# Nanobody mutations against a trigger factor C-terminal domain-containing protein

The target was a trigger factor C-terminal domain-containing protein from a marine sediment metagenome.

Target sequence, possibly a single domain: MTLIVNGEKIEDSIIQQEAERLRPSYEQAFKDMDPKEREAQLLDWSRENVIERVLINQEAKKNDDPIPEAPRARPESSCESSAH

Starting nanobody, numbered sequentially along the chain: QVQLQESGGGLVQPGGSLRLSCIASGRTHRIKMIGWFRQVPGKERTFVSGIRLHDDDTYYVNSVKGRFTISRDRAKNTVYLQMNSLKPEDTAVYYCAAFVGINLIFYWGQGTQVTVSS

Nothing was measured experimentally; all structures and effects on binding are computational predictions.

## N103→F + F106→L

Both binder positions lay in CDR3 and had no assignable contacts, because the starting nanobody could not be placed reliably on the target. Predicted binding was essentially unchanged. The mutant's placement was equally uncertain, and the start remained the running best.

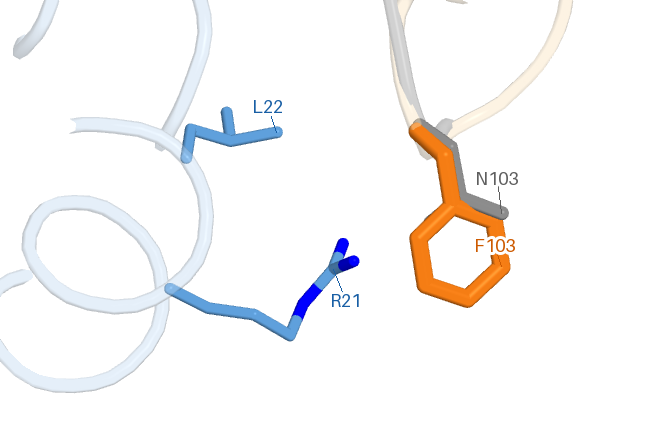
Binder N103→F near target R21 and L22, with the old side chain gray, the new one orange and target residues blue. Dashes in these pictures mark polar contacts in a single prediction; the discussion ignores those that don't recur across predictions.

## I31→V + I102→V

Two binder isoleucines with unknown partners, in CDR1 and CDR3, were each shortened by one carbon. The predicted effect was neutral. No defined binding mode emerged, and neither valine was kept.

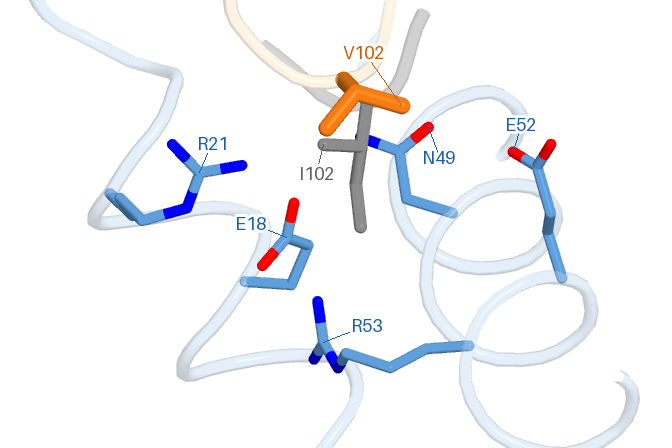
Binder I102→V with target E18, R21, N49, E52 and R53.

## R52→T + F99→W

This mutant removed a charge from CDR2 and enlarged an aromatic ring in CDR3, at positions whose contacts were unresolved. It was predicted to bind more weakly than the start and was discarded. Without a dependable complex, the loss had no structural explanation.

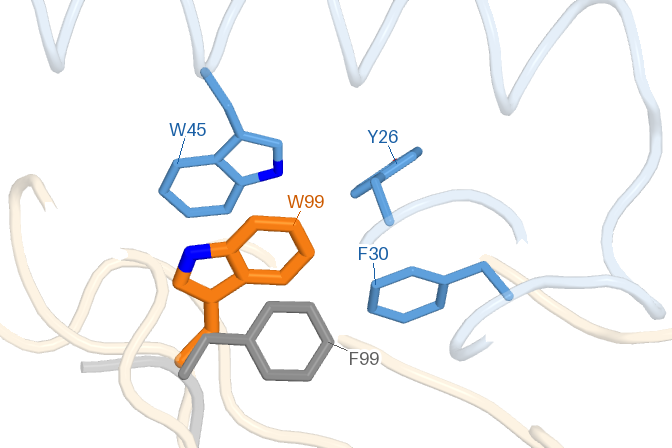
Binder F99→W with target Y26, F30 and W45.

## F99→Y + N103→R

CDR3, still without established contacts, gained a hydroxyl and a positive charge. The predicted effect was negative, so the start was retained. Placement remained uncertain, and neither mutation could be blamed individually.

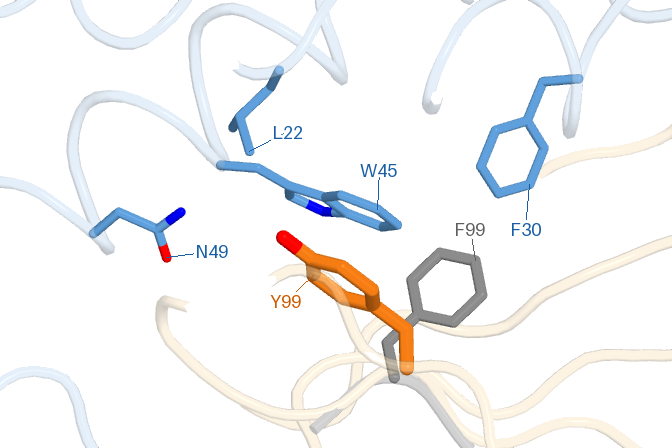
Binder F99→Y with target L22, F30, W45 and N49.

## R52→M + I102→P

Binder R52 in CDR2 and I102 in CDR3, neither with known partners, were replaced together. The mutant was predicted to bind more tightly and became the running best.

A defined complex now appeared. Binder M52 lay against target Q41 and W45, while the backbone of binder P102 hydrogen-bonded to target R21 and N49. Methionine may have offered a suitable nonpolar surface to the tryptophan, and proline may have stiffened the loop, but their contributions were not separated.

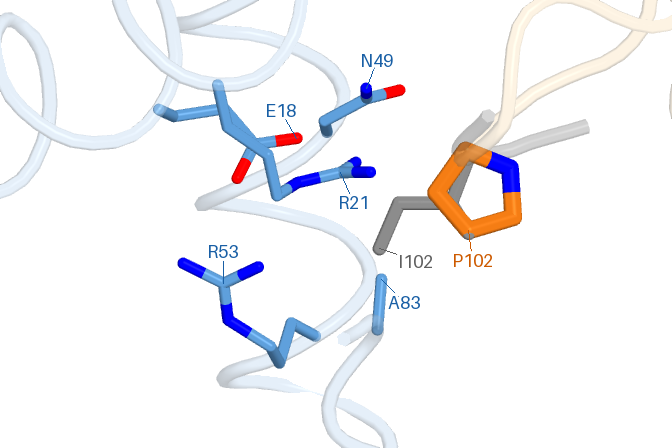
Binder I102→P with target E18, R21, N49 and R53.

## F99→Y

In the new running best, binder F99 rested against target F30 and W45. Adding a hydroxyl had a large positive predicted effect, and the mutation was carried forward.

Binder Y99 no longer touched target F30, but stayed on W45 and hydrogen-bonded to N49. Binder K32 moved from target W45 to E48 and N49, also hydrogen-bonding to the latter. Binder M33 lost contact with target F30, and binder H54 lost its hydrogen bond to target D44. The new bonds around target N49 probably outweighed these losses. The same tyrosine had fared poorly alongside N103→R, perhaps because of that arginine or because binder M52 and P102 were absent.

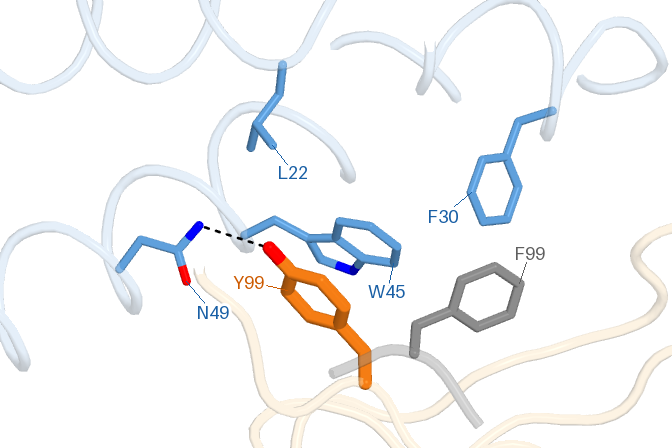
Binder F99→Y among target L22, F30, W45 and N49.

## R30→G + N103→D

Binder R30 in CDR1 formed a salt bridge with target E52, and binder N103 hydrogen-bonded to target R21. Replacing both made little difference to predicted binding, and the running best stood. Glycine made no persistent contact, whereas aspartate formed a salt bridge with target R21, so one ion pair may have compensated for the other.

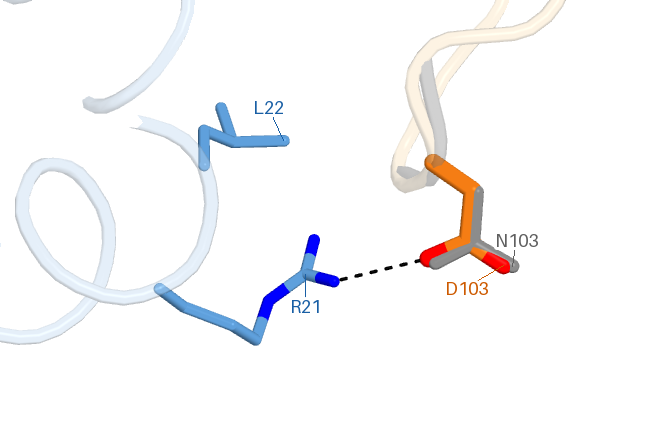
Binder N103→D with target R21 and L22.

## Y59→L + F106→I

Binder Y59 in CDR2 lay across target M33, E37, A40 and Q41, hydrogen-bonding to D44 and the A40 backbone. Binder F106 contacted target F30 and W45. With both rings replaced, the mutant was predicted to bind far more weakly and was dropped.

The leucine reached only target M33 and Q41, and the isoleucine had no lasting contact. The nanobody shifted: its K32 traded packing against target E48, N49 and E52 for W45, and its M33 and Y99 met target F30. The smaller, branched side chains probably could not cover the same surface, although the cost of each was unresolved.

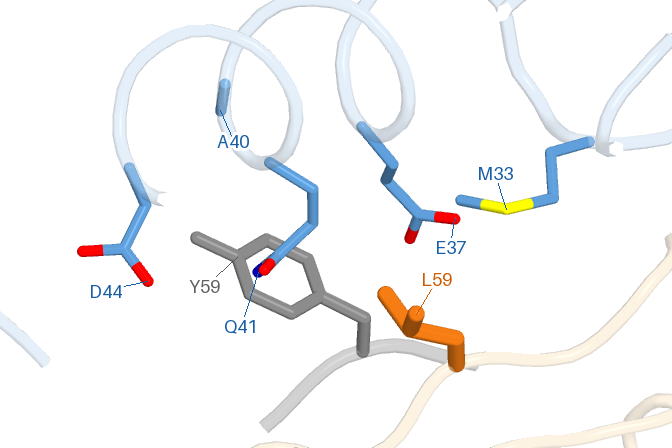
Binder Y59→L with target M33, E37, A40, Q41 and D44.

## M33→V

Binder M33 in CDR1 sat against target Q41 and W45. The predicted effect of valine was strongly negative, and methionine was retained. The mutant could no longer be positioned reliably, possibly because a short, β-branched side chain could not reach this part of the target helix.

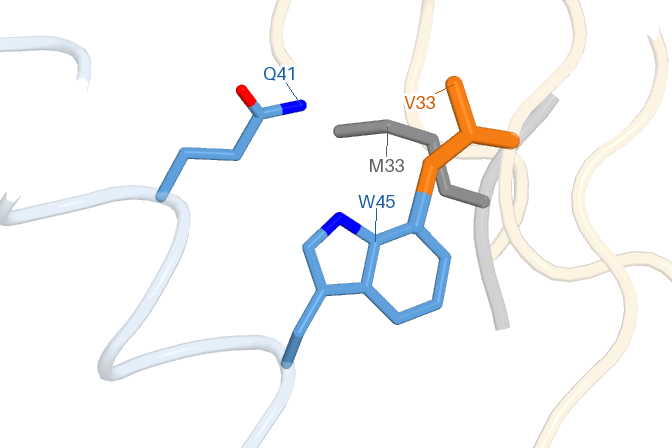
Binder M33→V with target Q41 and W45.

## M33→E + N103→L

Binder M33, next to target Q41 and W45, was mutated together with binder N103, a hydrogen-bond partner of target R21. Tighter binding was predicted, making this mutant the running best.

Binder E33 preserved both contacts and added a hydrogen bond to target W45. Binder L103 only grazed target R21, and binder P102 lost its backbone bond to target N49. Glutamate has roughly the reach of methionine and can accept a hydrogen bond from the indole NH. This could explain the gain, although neither mutation was tested alone.

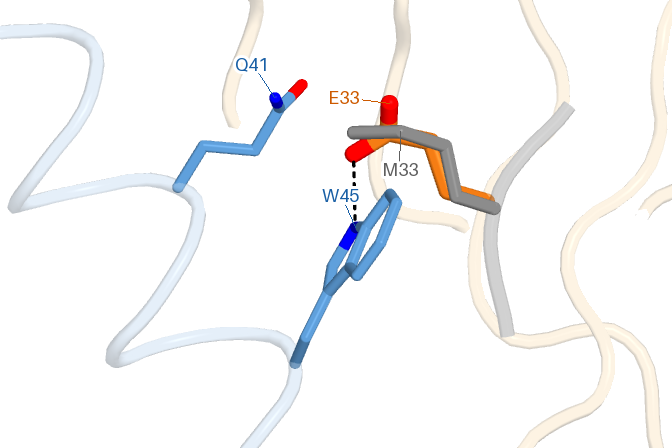
Binder M33→E with target Q41 and W45.

## H29→F + Y99→S

Binder H29 in CDR1 had no stable target contact, whereas binder Y99 engaged target W45 and N49. This mutant was predicted to bind much more weakly and was not kept. It had no well-defined binding mode. Serine retains a hydroxyl but lacks the ring and reach of tyrosine, a likely cause, though H29→F may have contributed.

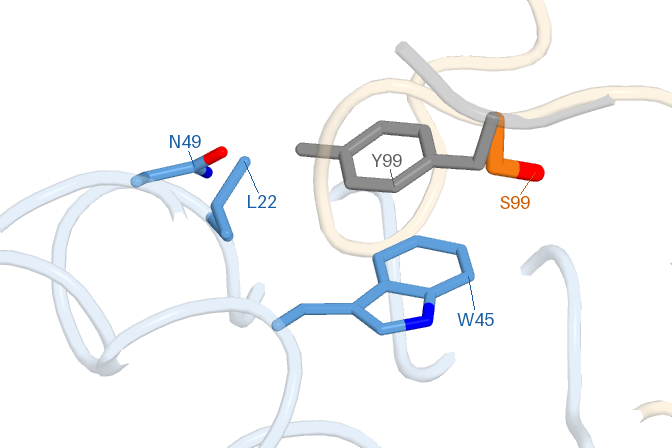
Binder Y99→S, superimposed on the earlier design's pose, with target L22, W45 and N49.

## G101→S + L104→F

In CDR3, G101 lightly touched target N49, and L104 nestled against target S25 and W45. Enlarging both had a large negative predicted effect, leaving the running best in place. No reliable complex remained. Either side chain may have crowded the interface, or the loop may have needed a backbone shape favored by glycine.

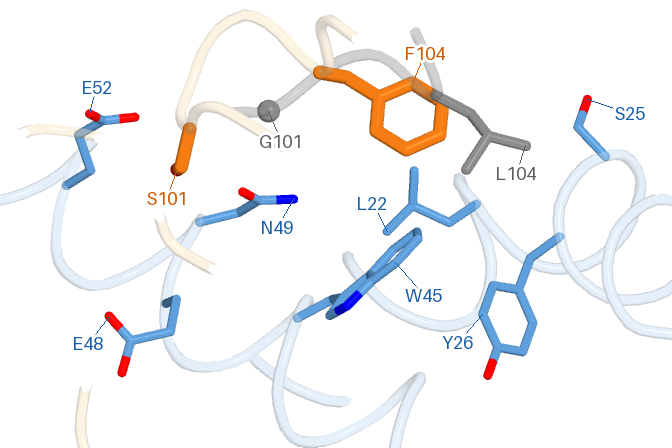
Binder G101→S + L104→F, overlaid on the earlier design's pose, with target residues including S25, Y26, W45 and N49.

## P102→Y

Binder P102 contacted target N49 and bonded through its backbone to target R21. The tyrosine mutant was predicted to bind more weakly, so proline stayed.

Binder Y102 lay against target R21 and made backbone hydrogen bonds to both R21 and N49. However, binder K32 lost its hydrogen bond to target N49, and binder E33 lost its packing against target W45. Proline may therefore have held the loop in a shape that supported contacts elsewhere.

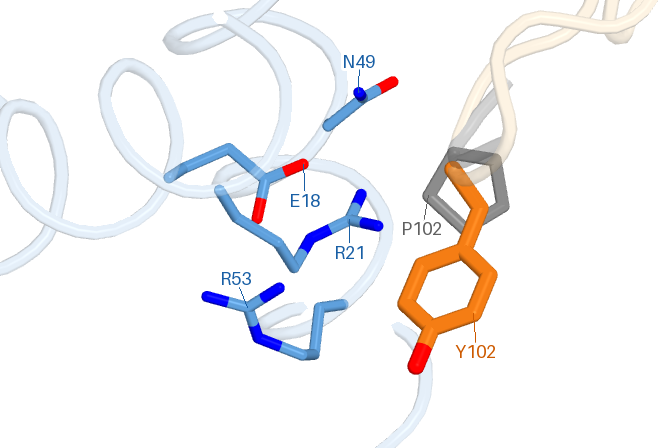
Binder P102→Y with target E18, R21, N49 and R53.

## R30→G + L103→D

Binder R30 was paired with target E52, while binder L103 just brushed target R21. The predicted effect was negligible, and neither mutation was adopted. Again a salt bridge to target R21 replaced the one to E52, and binder P102 regained its backbone bond to target N49. Either the changes balanced or neither position mattered much.

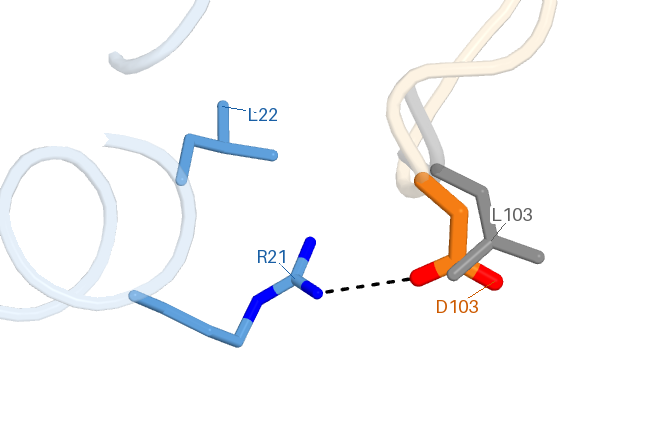
Binder L103→D with target R21 and L22.

## Y59→F + L103→Y

Binder Y59 contacted target M33, E37, A40 and Q41 and hydrogen-bonded to D44; binder L103 scarcely reached target R21. Weaker binding was predicted for the mutant, which was set aside.

Binder F59 kept the packing but not the hydrogen bond, and binder Y103 only skimmed target R21 and L22. Target N49 also lost its bond with binder K32 and its contact with binder P102. The missing hydroxyl was a plausible cause, but an effect of the bulkier residue 103 could not be excluded.

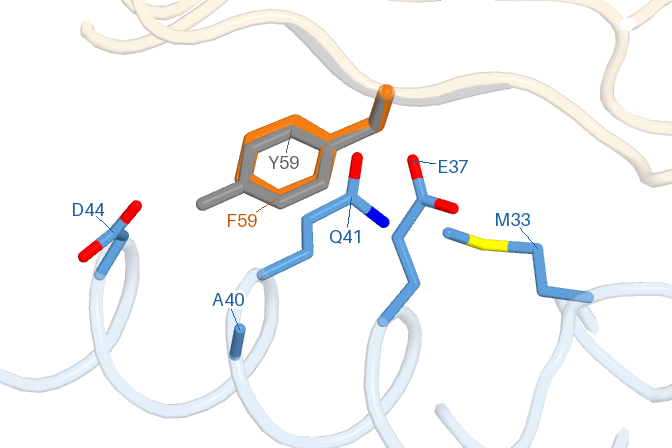
Binder Y59→F, with the old binder laid onto the new pose, beside target M33, E37, A40, Q41 and D44.

## Y59→H + Y99→W

Binder Y59, bonded to target D44, and binder Y99, engaged with target W45 and N49, were exchanged for other aromatic residues. The predicted effect was strongly negative, and both tyrosines were retained. The mutant lacked a credible placement, suggesting that ring size and hydrogen-bond geometry mattered at one or both sites.

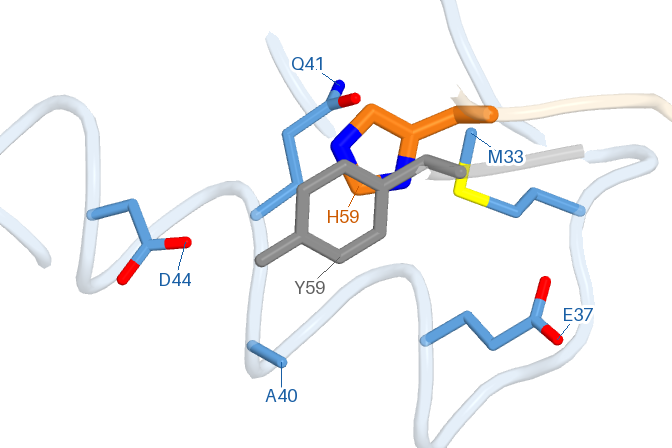
Binder Y59→H with target M33, E37, A40, Q41 and D44.

## M33→E + R52→M + F99→Y + I102→P + N103→L

The best design overall carried these five mutations. It had a confidently modelled interface and was predicted to bind far more tightly than the start.

Final sequence: QVQLQESGGGLVQPGGSLRLSCIASGRTHRIKEIGWFRQVPGKERTFVSGIMLHDDDTYYVNSVKGRFTISRDRAKNTVYLQMNSLKPEDTAVYYCAAYVGPLLIFYWGQGTQVTVSS

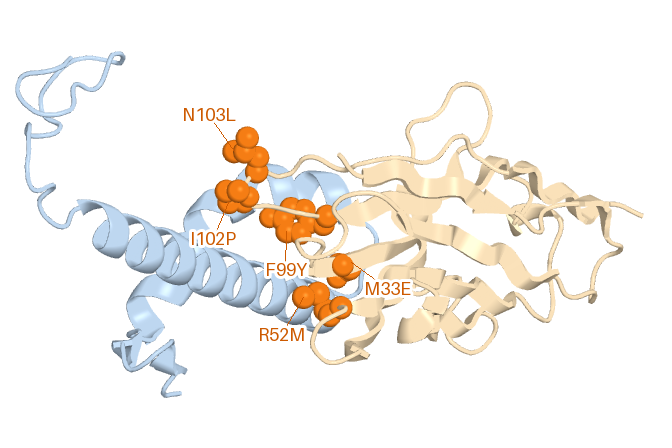
The final complex, with the target pale blue, the binder pale orange and side chains that differ from the start as orange spheres.

The predictions favored a binder that surrounded target W45 and offered hydrogen bonds to target N49. Tyrosine at binder position 99 did both and gave the clearest individual gain. Binder E33, M52, L104 and F106 also enclosed the tryptophan, while binder K32 engaged target N49 and E52. Position 33 appeared to need a long side chain such as glutamate or methionine, and proline was preferred to tyrosine at 102.

A second patch favored tyrosine at binder position 59, with its ring on the target helix and a hydrogen bond to target D44. The nanobody framework also took part, with F37 and F47 against target F30 and K65 paired with target E37. Binder positions 30 and 103 tolerated a joint exchange of salt bridges without predicted benefit.

The predictions argued against valine at binder position 33. On the less direct evidence of paired mutations, they also disfavored replacing the tyrosines at 59 and 99, removing the ring at 106, and adding bulk at 101 and 104.